Target, a DUF493 domain-containing protein from Flavobacteriia (possibly one domain of it): MAKKQYNFDKLMELLSKEPWPQVYYFKFIVPADNKLIARVQSLFNSQEANISMRRSSKGKYITISAKEMMLSAESVVERYKKASEIEGIISL

Starting antibody Fv, numbered sequentially along each chain: VH: EVQLVQSGAEVKKPGASVKVSCEASGYTSIRYVLNWVRQATGQGPEWMGWMGPIGGYTGYAQKFQGRVTLTGDTSISTAYMELSSLRSEDTAVYYCARTDLGTGDNNYWYLDLWGRGTLVTVSS VL: DIVMTQSPSILSASVGDRVTITCRASQTIRDYLAWYQQKPAEAPKLLIYKASTLYSGVPSRFSGSGSGTEFTLTISSLQPDDFGIYYCQQSDTLILNFGQGTKVEIK

Structure prediction before any mutation:
Amino acid sequence: MAKKQYNFDKLMELLSKEPWPQVYYFKFIVPADNKLIARVQSLFNSQEANISMRRSSKGKYITISAKEMMLSAESVVERYKKASEIEGIISL
Amino acid sequence: EVQLVQSGAEVKKPGASVKVSCEASGYTSIRYVLNWVRQATGQGPEWMGWMGPIGGYTGYAQKFQGRVTLTGDTSISTAYMELSSLRSEDTAVYYCARTDLGTGDNNYWYLDLWGRGTLVTVSS
Amino acid sequence: DIVMTQSPSILSASVGDRVTITCRASQTIRDYLAWYQQKPAEAPKLLIYKASTLYSGVPSRFSGSGSGTEFTLTISSLQPDDFGIYYCQQSDTLILNFGQGTKVEIK
Repeated sequence: MAKKQYNFDKLMELLSKEPWPQVYYFKFIVPADNKLIARVQSLFNSQEANISMRRSSKGKYITISAKEMMLSAESVVERYKKASEIEGIISL
Repeated sequence: EVQLVQSGAEVKKPGASVKVSCEASGYTSIRYVLNWVRQATGQGPEWMGWMGPIGGYTGYAQKFQGRVTLTGDTSISTAYMELSSLRSEDTAVYYCARTDLGTGDNNYWYLDLWGRGTLVTVSS
Repeated sequence: DIVMTQSPSILSASVGDRVTITCRASQTIRDYLAWYQQKPAEAPKLLIYKASTLYSGVPSRFSGSGSGTEFTLTISSLQPDDFGIYYCQQSDTLILNFGQGTKVEIK
């Protein structure tokens, strides 16, 4: 899968309209590959984030959901930028 | 008022394309996935695909892969579904419907807000 | 694709009746099931998600149960506003599949 680019400037604009800090809910989907799963997990500090994972019923994909107190719109955008470097990721 | 406002009914000939719009009103789309679902008369709903926030990612049902394109214009909070190479069996009401991913239940993809639907009629 | 099969296809009932609709999945979907109500010329409306969680604003006479492959929607005392078509929908995969519908009509 080729790298996808959000319009991060637009994302930043929209997120800046919200109050910060806030609890933010991330959701990512990757192929069920241990290296990719580990890379997604490494986006989060386990002391700061509540991470849960679910395999699809056929086991081809894993959904990674994370709940984390985010301090700013900038920090959320940075997280999406780092996630976009992961091969095969879908960022929701 | 929170709603999804869809474009009006369309009449098309076989082989043409249709582009249906869906405008989010009264809420921001940043934490929502927008789904497209169609329903032919007397039939159950049929999911066509989804578009992620800000249009960065899309997923399509296998049946529609190659014929459907989902896009968005965040400046006017509007998403579009374009279906090409139309056939008579594509005659249906087309709905946009959202899934809220900004909750702790975001693994459960339920459709909590629907547009009123857009009738697309394909006839020769 | 996961095939969602509803039964019965048509259910004739009177106001006040207890109504039960069944949805069966072709493979386990755990509890990743939602129920919708659709009235003529309207979009579907969400009733229940996570198999048994009542969506906000939905009357308490609606309830859902089940897991795995078999699910039920129950209306404890049917009201005039409840006639229409009911659909189940799975979300345990990266795609969504709907049942074919159950029409609840006046006996």

The site combined a strand surface with neighbouring helices and loops. Heavy-chain I30 lay against the target's helical L11, L14 and L15, while heavy-chain W50, P53, L101 and W109 gathered around target L92. CDR-H3 hydrogen-bonded to the strands at target K27 and S65, and the light chain met target I29, R54 and S57. All structures and changes in binding described here came from computational modelling of the interface, not from measurement. Each mutant was built on, and compared with, the best design so far, called the incumbent.

The first mutant combined heavy-chain Y57->F with light-chain L94->I and was predicted to bind worse. In CDR-H2, Y57 had rested against target K4, Y6, I90 and S91, while L94 in CDR-L3 had touched target I29. The mutant could not be placed reliably, so neither the missing hydroxyl nor the altered branching could be singled out.

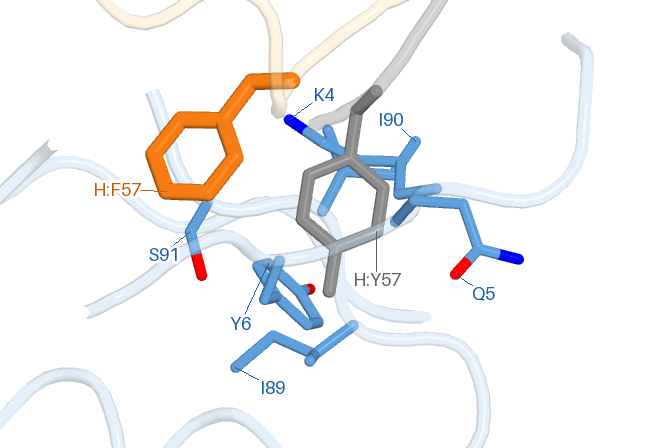
Heavy-chain Y57->F near target K4, Y6, I90 and S91, with the old side chain gray, the new one orange and target residues blue. Here and below, any dashes link polar atoms that lie close in one sampled model; the text follows the consensus of the predictions, so the two can differ.

Heavy-chain R31->Y, in CDR-H1, was predicted to be neutral. The arginine had formed a salt bridge with target E18, hydrogen-bonded to Q22 and leaned on Y24. Tyrosine hydrogen-bonded to both E18 and Q22, which suggested that a long, uncharged donor could stand in for the charge. The incumbent was retained.

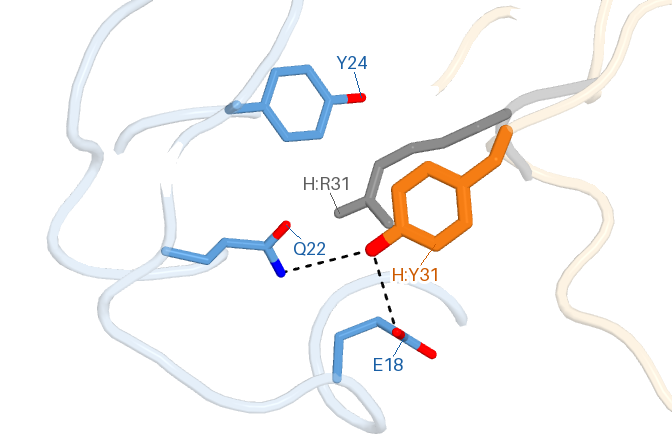
Heavy-chain R31->Y with target E18, Q22 and Y24.

With heavy-chain Y57->F and G102->W together, predicted affinity was essentially unchanged. F57 kept much of the tyrosine's packing, and W102 in CDR-H3 covered target Y24 and Y25, where glycine had only grazed Y25. Heavy-chain R31, however, lost its polar links to target E18 and Q22. Gains and losses may have cancelled, and neither change was kept.

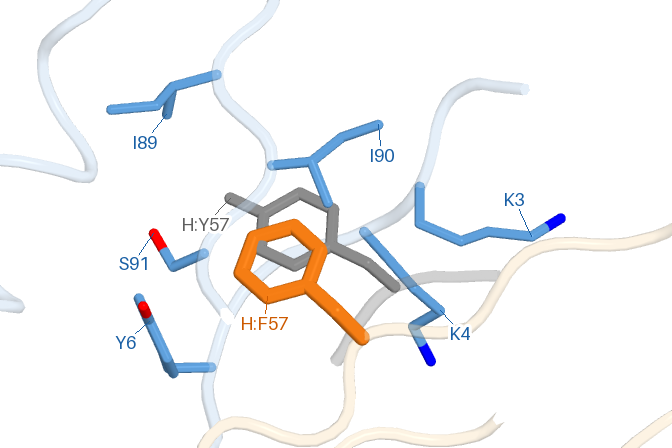
Heavy-chain Y57->F beside target K3, Y6, I90 and S91.

Heavy-chain Y57->F alone was predicted to be strongly deleterious. No dependable pose emerged to show what became of the packing on target Y6, I90 and S91. The hydroxyl apparently mattered in this background, although the near-neutral result alongside W102 showed that its loss could be tolerated in another.

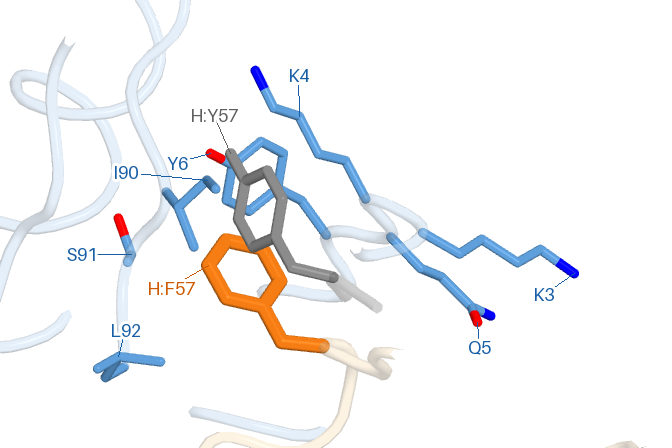
Heavy-chain Y57->F among target K4, Y6, I90 and S91.

The light-chain Y32->D mutant was predicted to bind far better. This CDR-L1 tyrosine had packed against target R54 and hydrogen-bonded to it, whereas aspartate formed a salt bridge. Since light-chain R30 had also placed a positive charge close to that arginine, an added carboxylate plausibly improved the local charge balance. Heavy-chain Y108 came to rest on target R54, while heavy-chain N107 gave up hydrogen bonds to target K27 and S65. This mutant became the incumbent.

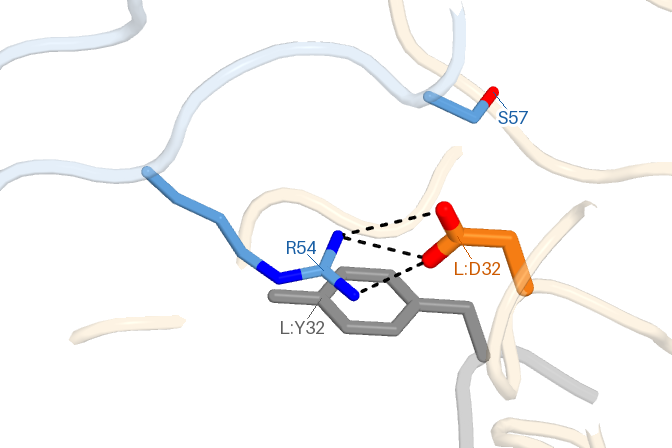
Light-chain Y32->D with target R54 and S57.

Heavy-chain R31->K plus Y57->I gave weaker predicted binding. In the new incumbent, R31 lay against target Y24, but lysine found no lasting partner despite carrying the same charge. I57 reached target K4 and Y6 while leaving I90 and S91. Both changes removed a flat group suited to packing, and either could have been responsible.

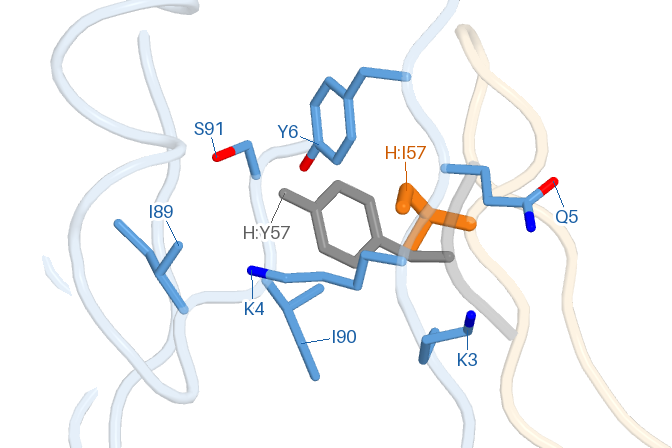
Heavy-chain Y57->I near target K4, Y6, I90 and S91.

For heavy-chain D105->Y with light-chain T93->Q, predicted affinity was lower. D105 in CDR-H3 had only brushed the target, whereas tyrosine spread over target N50 to S52 and S65 to K67 and hydrogen-bonded to the N50 backbone. Q93 in CDR-L3 exchanged packing on target I29 for a hydrogen bond to T63. The broader contact did not explain the decline, though losing an acidic group or the I29 packing might have contributed.

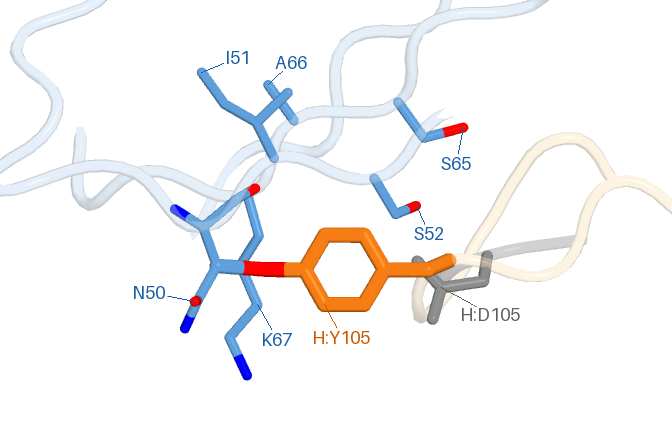
Heavy-chain D105->Y with target N50, I51, S52, S65, A66 and K67.

The heavy-chain pair T28->Y and R31->L, both in CDR-H1, was predicted to bind much worse. Threonine had scarcely reached target E18, while Y28 packed on target L14 and E18 and hydrogen-bonded to the backbone of L14 and L15. L31, however, lost the arginine's hold on target Y24. That loss may have outweighed the additions, but the changes were not separated.

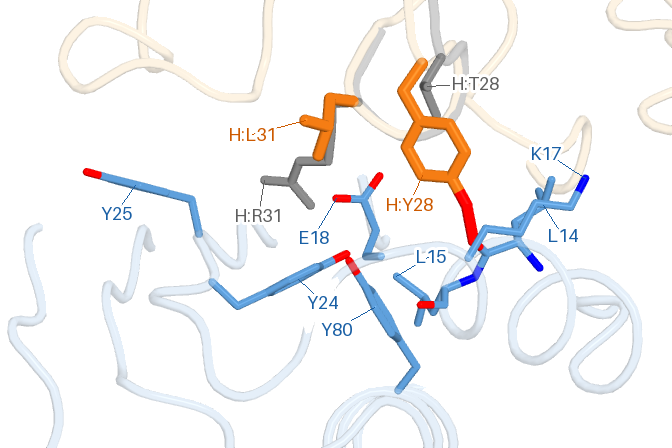
Heavy-chain T28->Y and R31->L near target L14, L15, E18 and Y24.

Combining heavy-chain R31->W and V33->Y weakened predicted binding greatly. R31 had lain on target Y24, and V33, also in CDR-H1, at the edge of target L92. Larger rings might have crowded this region, but without a trustworthy pose that remained conjecture.

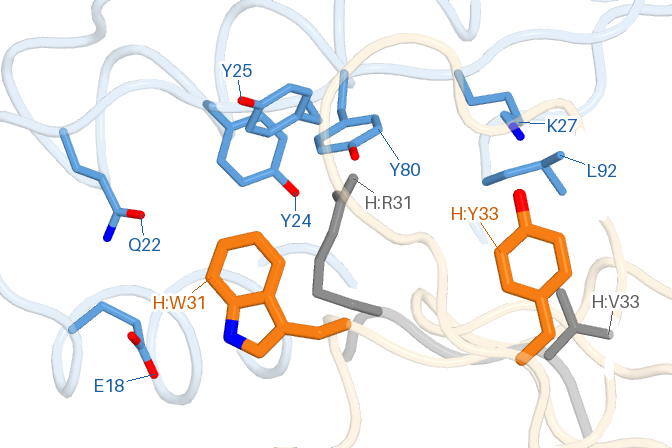
Heavy-chain R31->W and V33->Y with target Y24, Y25 and L92.

Heavy-chain I54->V with G102->I was predicted to bind about as well as the incumbent. The smaller V54 in CDR-H2 kept target L11 and traded Y6 for Y80, S91 and L92, while I102 settled against target Y25. Heavy-chain Y57 meanwhile slipped off target K3 and Y6. The packing seemed to have been redistributed without net gain, and the incumbent stayed.

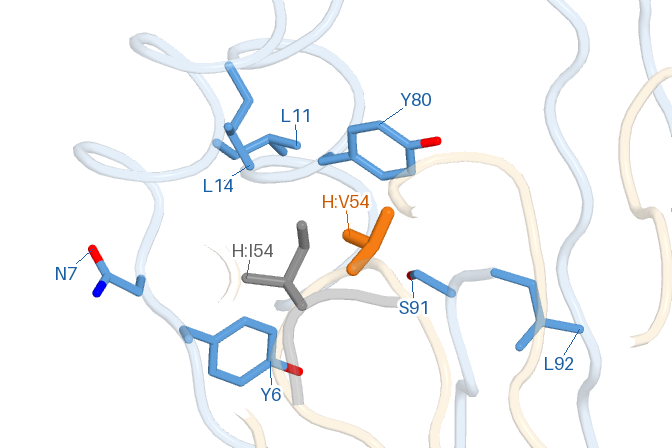
Heavy-chain I54->V among target Y6, L11, Y80, S91 and L92.

Heavy-chain R31->V together with light-chain T93->M was predicted to be deleterious. Valine made no stable contact in place of the arginine's with target Y24. Methionine preserved the threonine's contact with target I29 and extended to S56 and Y61, but neighbouring light-chain L94 lost target Y61 and I90. The cost could have arisen in either chain.

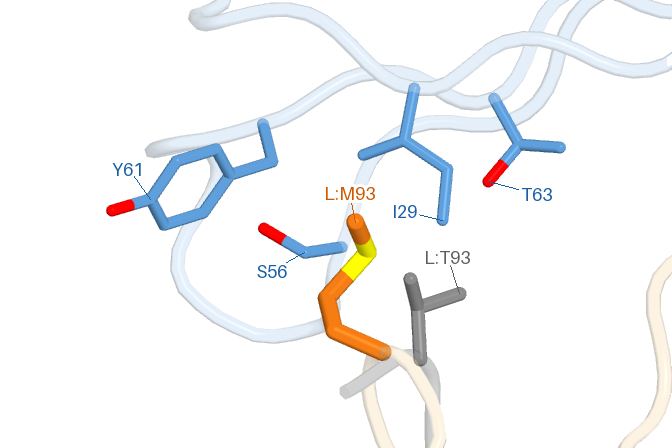
Light-chain T93->M with target I29, S56 and Y61.

After heavy-chain V33->D, predicted affinity was much lower. Valine had made only glancing contact with target L92, and aspartate held no target residue consistently. A carboxylate was probably ill suited to the hydrophobic surroundings of that leucine. A new salt bridge elsewhere, from light-chain D92 to target R54, did not make up the loss.

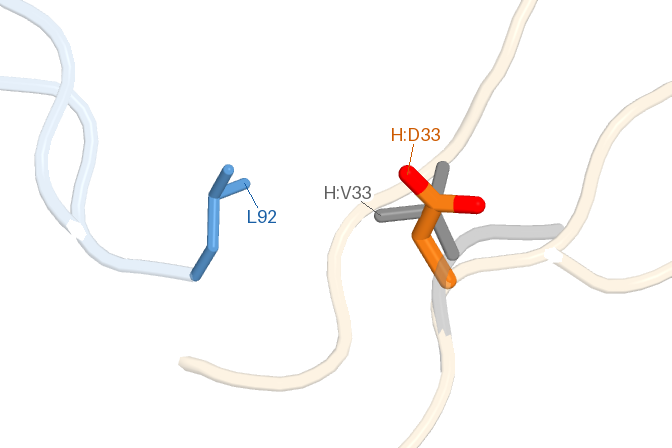
Heavy-chain V33->D beside target L92.

The single change heavy-chain R31->I was predicted to bind far worse. The modelled complex was too uncertain to show what replaced the contact with target Y24. Together with the neutral tyrosine result in the starting design, this suggested that the position needed reach and hydrogen bonding that a branched hydrocarbon could not supply.

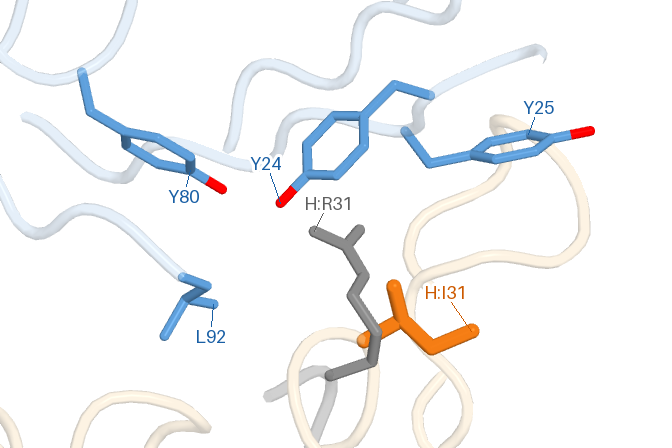
Heavy-chain R31->I near target Y24, Y25, Y80 and L92.

Light-chain D31->I with D32->S made predicted binding much weaker. Each of these CDR-L1 aspartates had formed a salt bridge with target R54. Isoleucine lost touch with the target, and serine only skimmed the arginine. Their separate shares were unknown, but the result reinforced the case for negative charge facing R54.

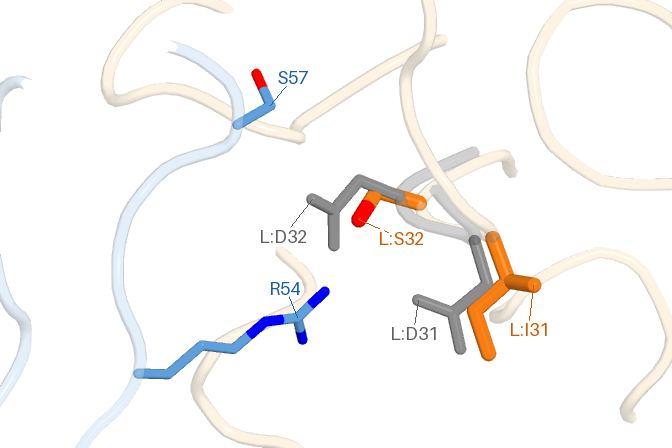
Light-chain D31->I and D32->S with target R54 and S57.

Heavy-chain D105->K was predicted to be deleterious. Aspartate had been in marginal contact with target K27, S52 and S65, and lysine had no persistent partner. Direct contacts explained little here. Both replacements tried at this position removed a negative charge near the target's basic K27, so a longer-range attraction may have been lost.

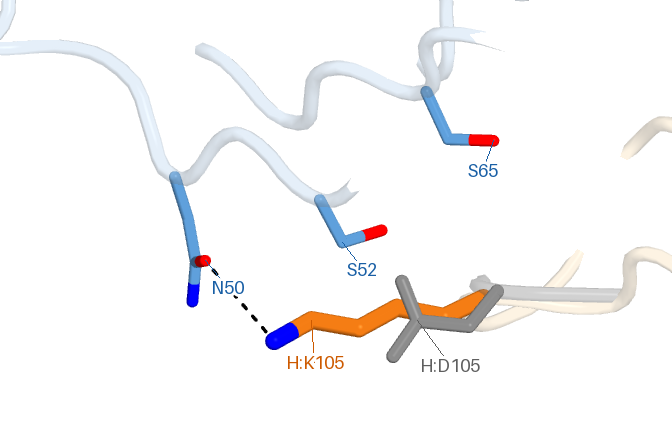
Heavy-chain D105->K near target N50, S52 and S65.

The mutant carrying heavy-chain G55->F and N106->D was predicted to bind better. Glycine in CDR-H2 had made no regular contact, whereas phenylalanine nestled among target Y6, F8, Y80 and S91, a largely aromatic patch well suited to a ring. D106 in CDR-H3 preserved the asparagine's backbone hydrogen bond to target K27 and added negative charge near a basic surface. Either change could have helped, and both passed into the new incumbent.

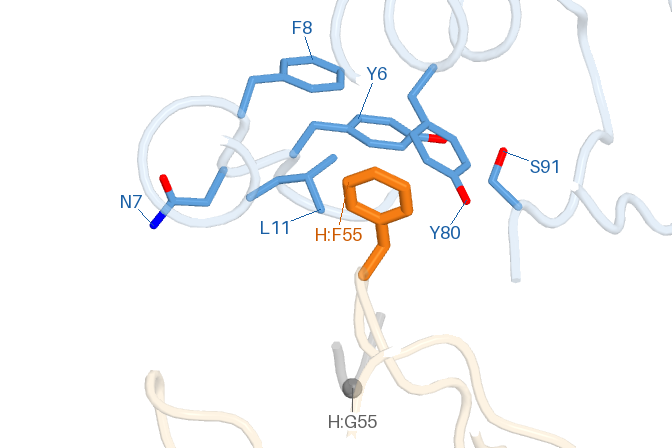
Heavy-chain G55->F among target Y6, F8, Y80 and S91, with the old binder laid onto the new pose.

Light-chain L94->I, now on its own, left predicted affinity about the same. Leucine had packed against target I29 and isoleucine touched it more lightly, so the exact fit seemed to matter little. The change was not kept. Though the background differed, this pointed toward heavy-chain F57 as the likelier liability in the first mutant.

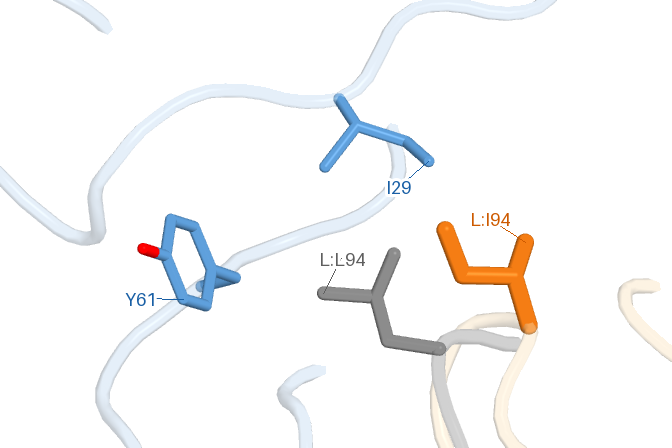
Light-chain L94->I with target I29 and Y61.

Heavy-chain G102->D with Y108->F, both in CDR-H3, gave higher predicted affinity. Like glycine, D102 hardly touched target Y25. Y108 had rested on target R54, but phenylalanine lay against K27, T63 and L92, a less polar setting that may have suited a ring without a hydroxyl. Heavy-chain R31 gained hydrogen bonds to target Y24 and the Y25 backbone, while heavy-chain D106 lost its backbone bond to target K27. The added negative charge might also have helped, so neither change could take sole credit. Both were kept.

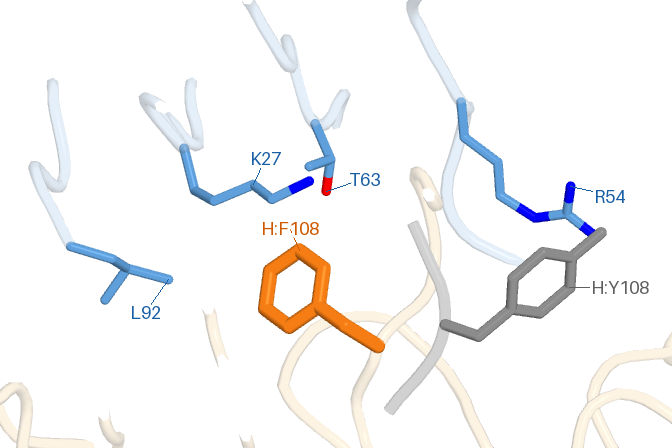
Heavy-chain Y108->F with target K27, R54, T63 and L92.

That incumbent was the best design overall, carrying light-chain Y32->D and heavy-chain G55->F, G102->D, N106->D and Y108->F. It had a confidently modelled interface and was predicted to bind far better than the starting antibody.

Final design: VH: EVQLVQSGAEVKKPGASVKVSCEASGYTSIRYVLNWVRQATGQGPEWMGWMGPIFGYTGYAQKFQGRVTLTGDTSISTAYMELSSLRSEDTAVYYCARTDLDTGDDNFWYLDLWGRGTLVTVSS VL: DIVMTQSPSILSASVGDRVTITCRASQTIRDDLAWYQQKPAEAPKLLIYKASTLYSGVPSRFSGSGSGTEFTLTISSLQPDDFGIYYCQQSDTLILNFGQGTKVEIK

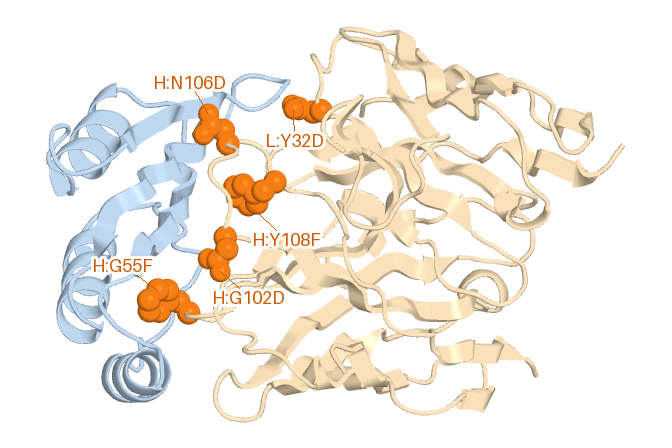
The final complex, with the target pale blue, the binder pale orange and side chains that differ from the start shown as orange spheres.

The predictions favored, most clearly, acidic side chains facing target R54, supplied by light-chain D31 and D32. They also favored an acidic CDR-H3 over the strands, where heavy-chain D106 finally hydrogen-bonded to target S52 and S65, although D102 and D106 were each introduced only with a partner.

Elsewhere the modelled interface rested on hydrophobic packing. Heavy-chain I30 and I54 covered the helix around target L11, and heavy-chain F55 occupied the patch at target Y6, F8 and Y80. Target L92 was enclosed by heavy-chain V33, W50, P53, L101, F108 and W109. Two heavy-chain positions appeared to need a flat group that could also hydrogen-bond. One was Y57, which finally bonded to target Y6 and the I89 backbone. The other was R31, against target Y24 and Y25, where only tyrosine proved a neutral substitute, and only the starting background was tested with it.

The predictions disfavored an aliphatic residue at heavy-chain 31, an acid at heavy-chain 33, a lysine at heavy-chain 105, removing the heavy-chain Y57 hydroxyl on its own, and stripping the carboxylates from light-chain 31 and 32. Mutants that added bulk at heavy-chain 28, 102 or 105 or at light-chain 93 made new contacts without a net predicted gain, so extra contact alone was a poor guide.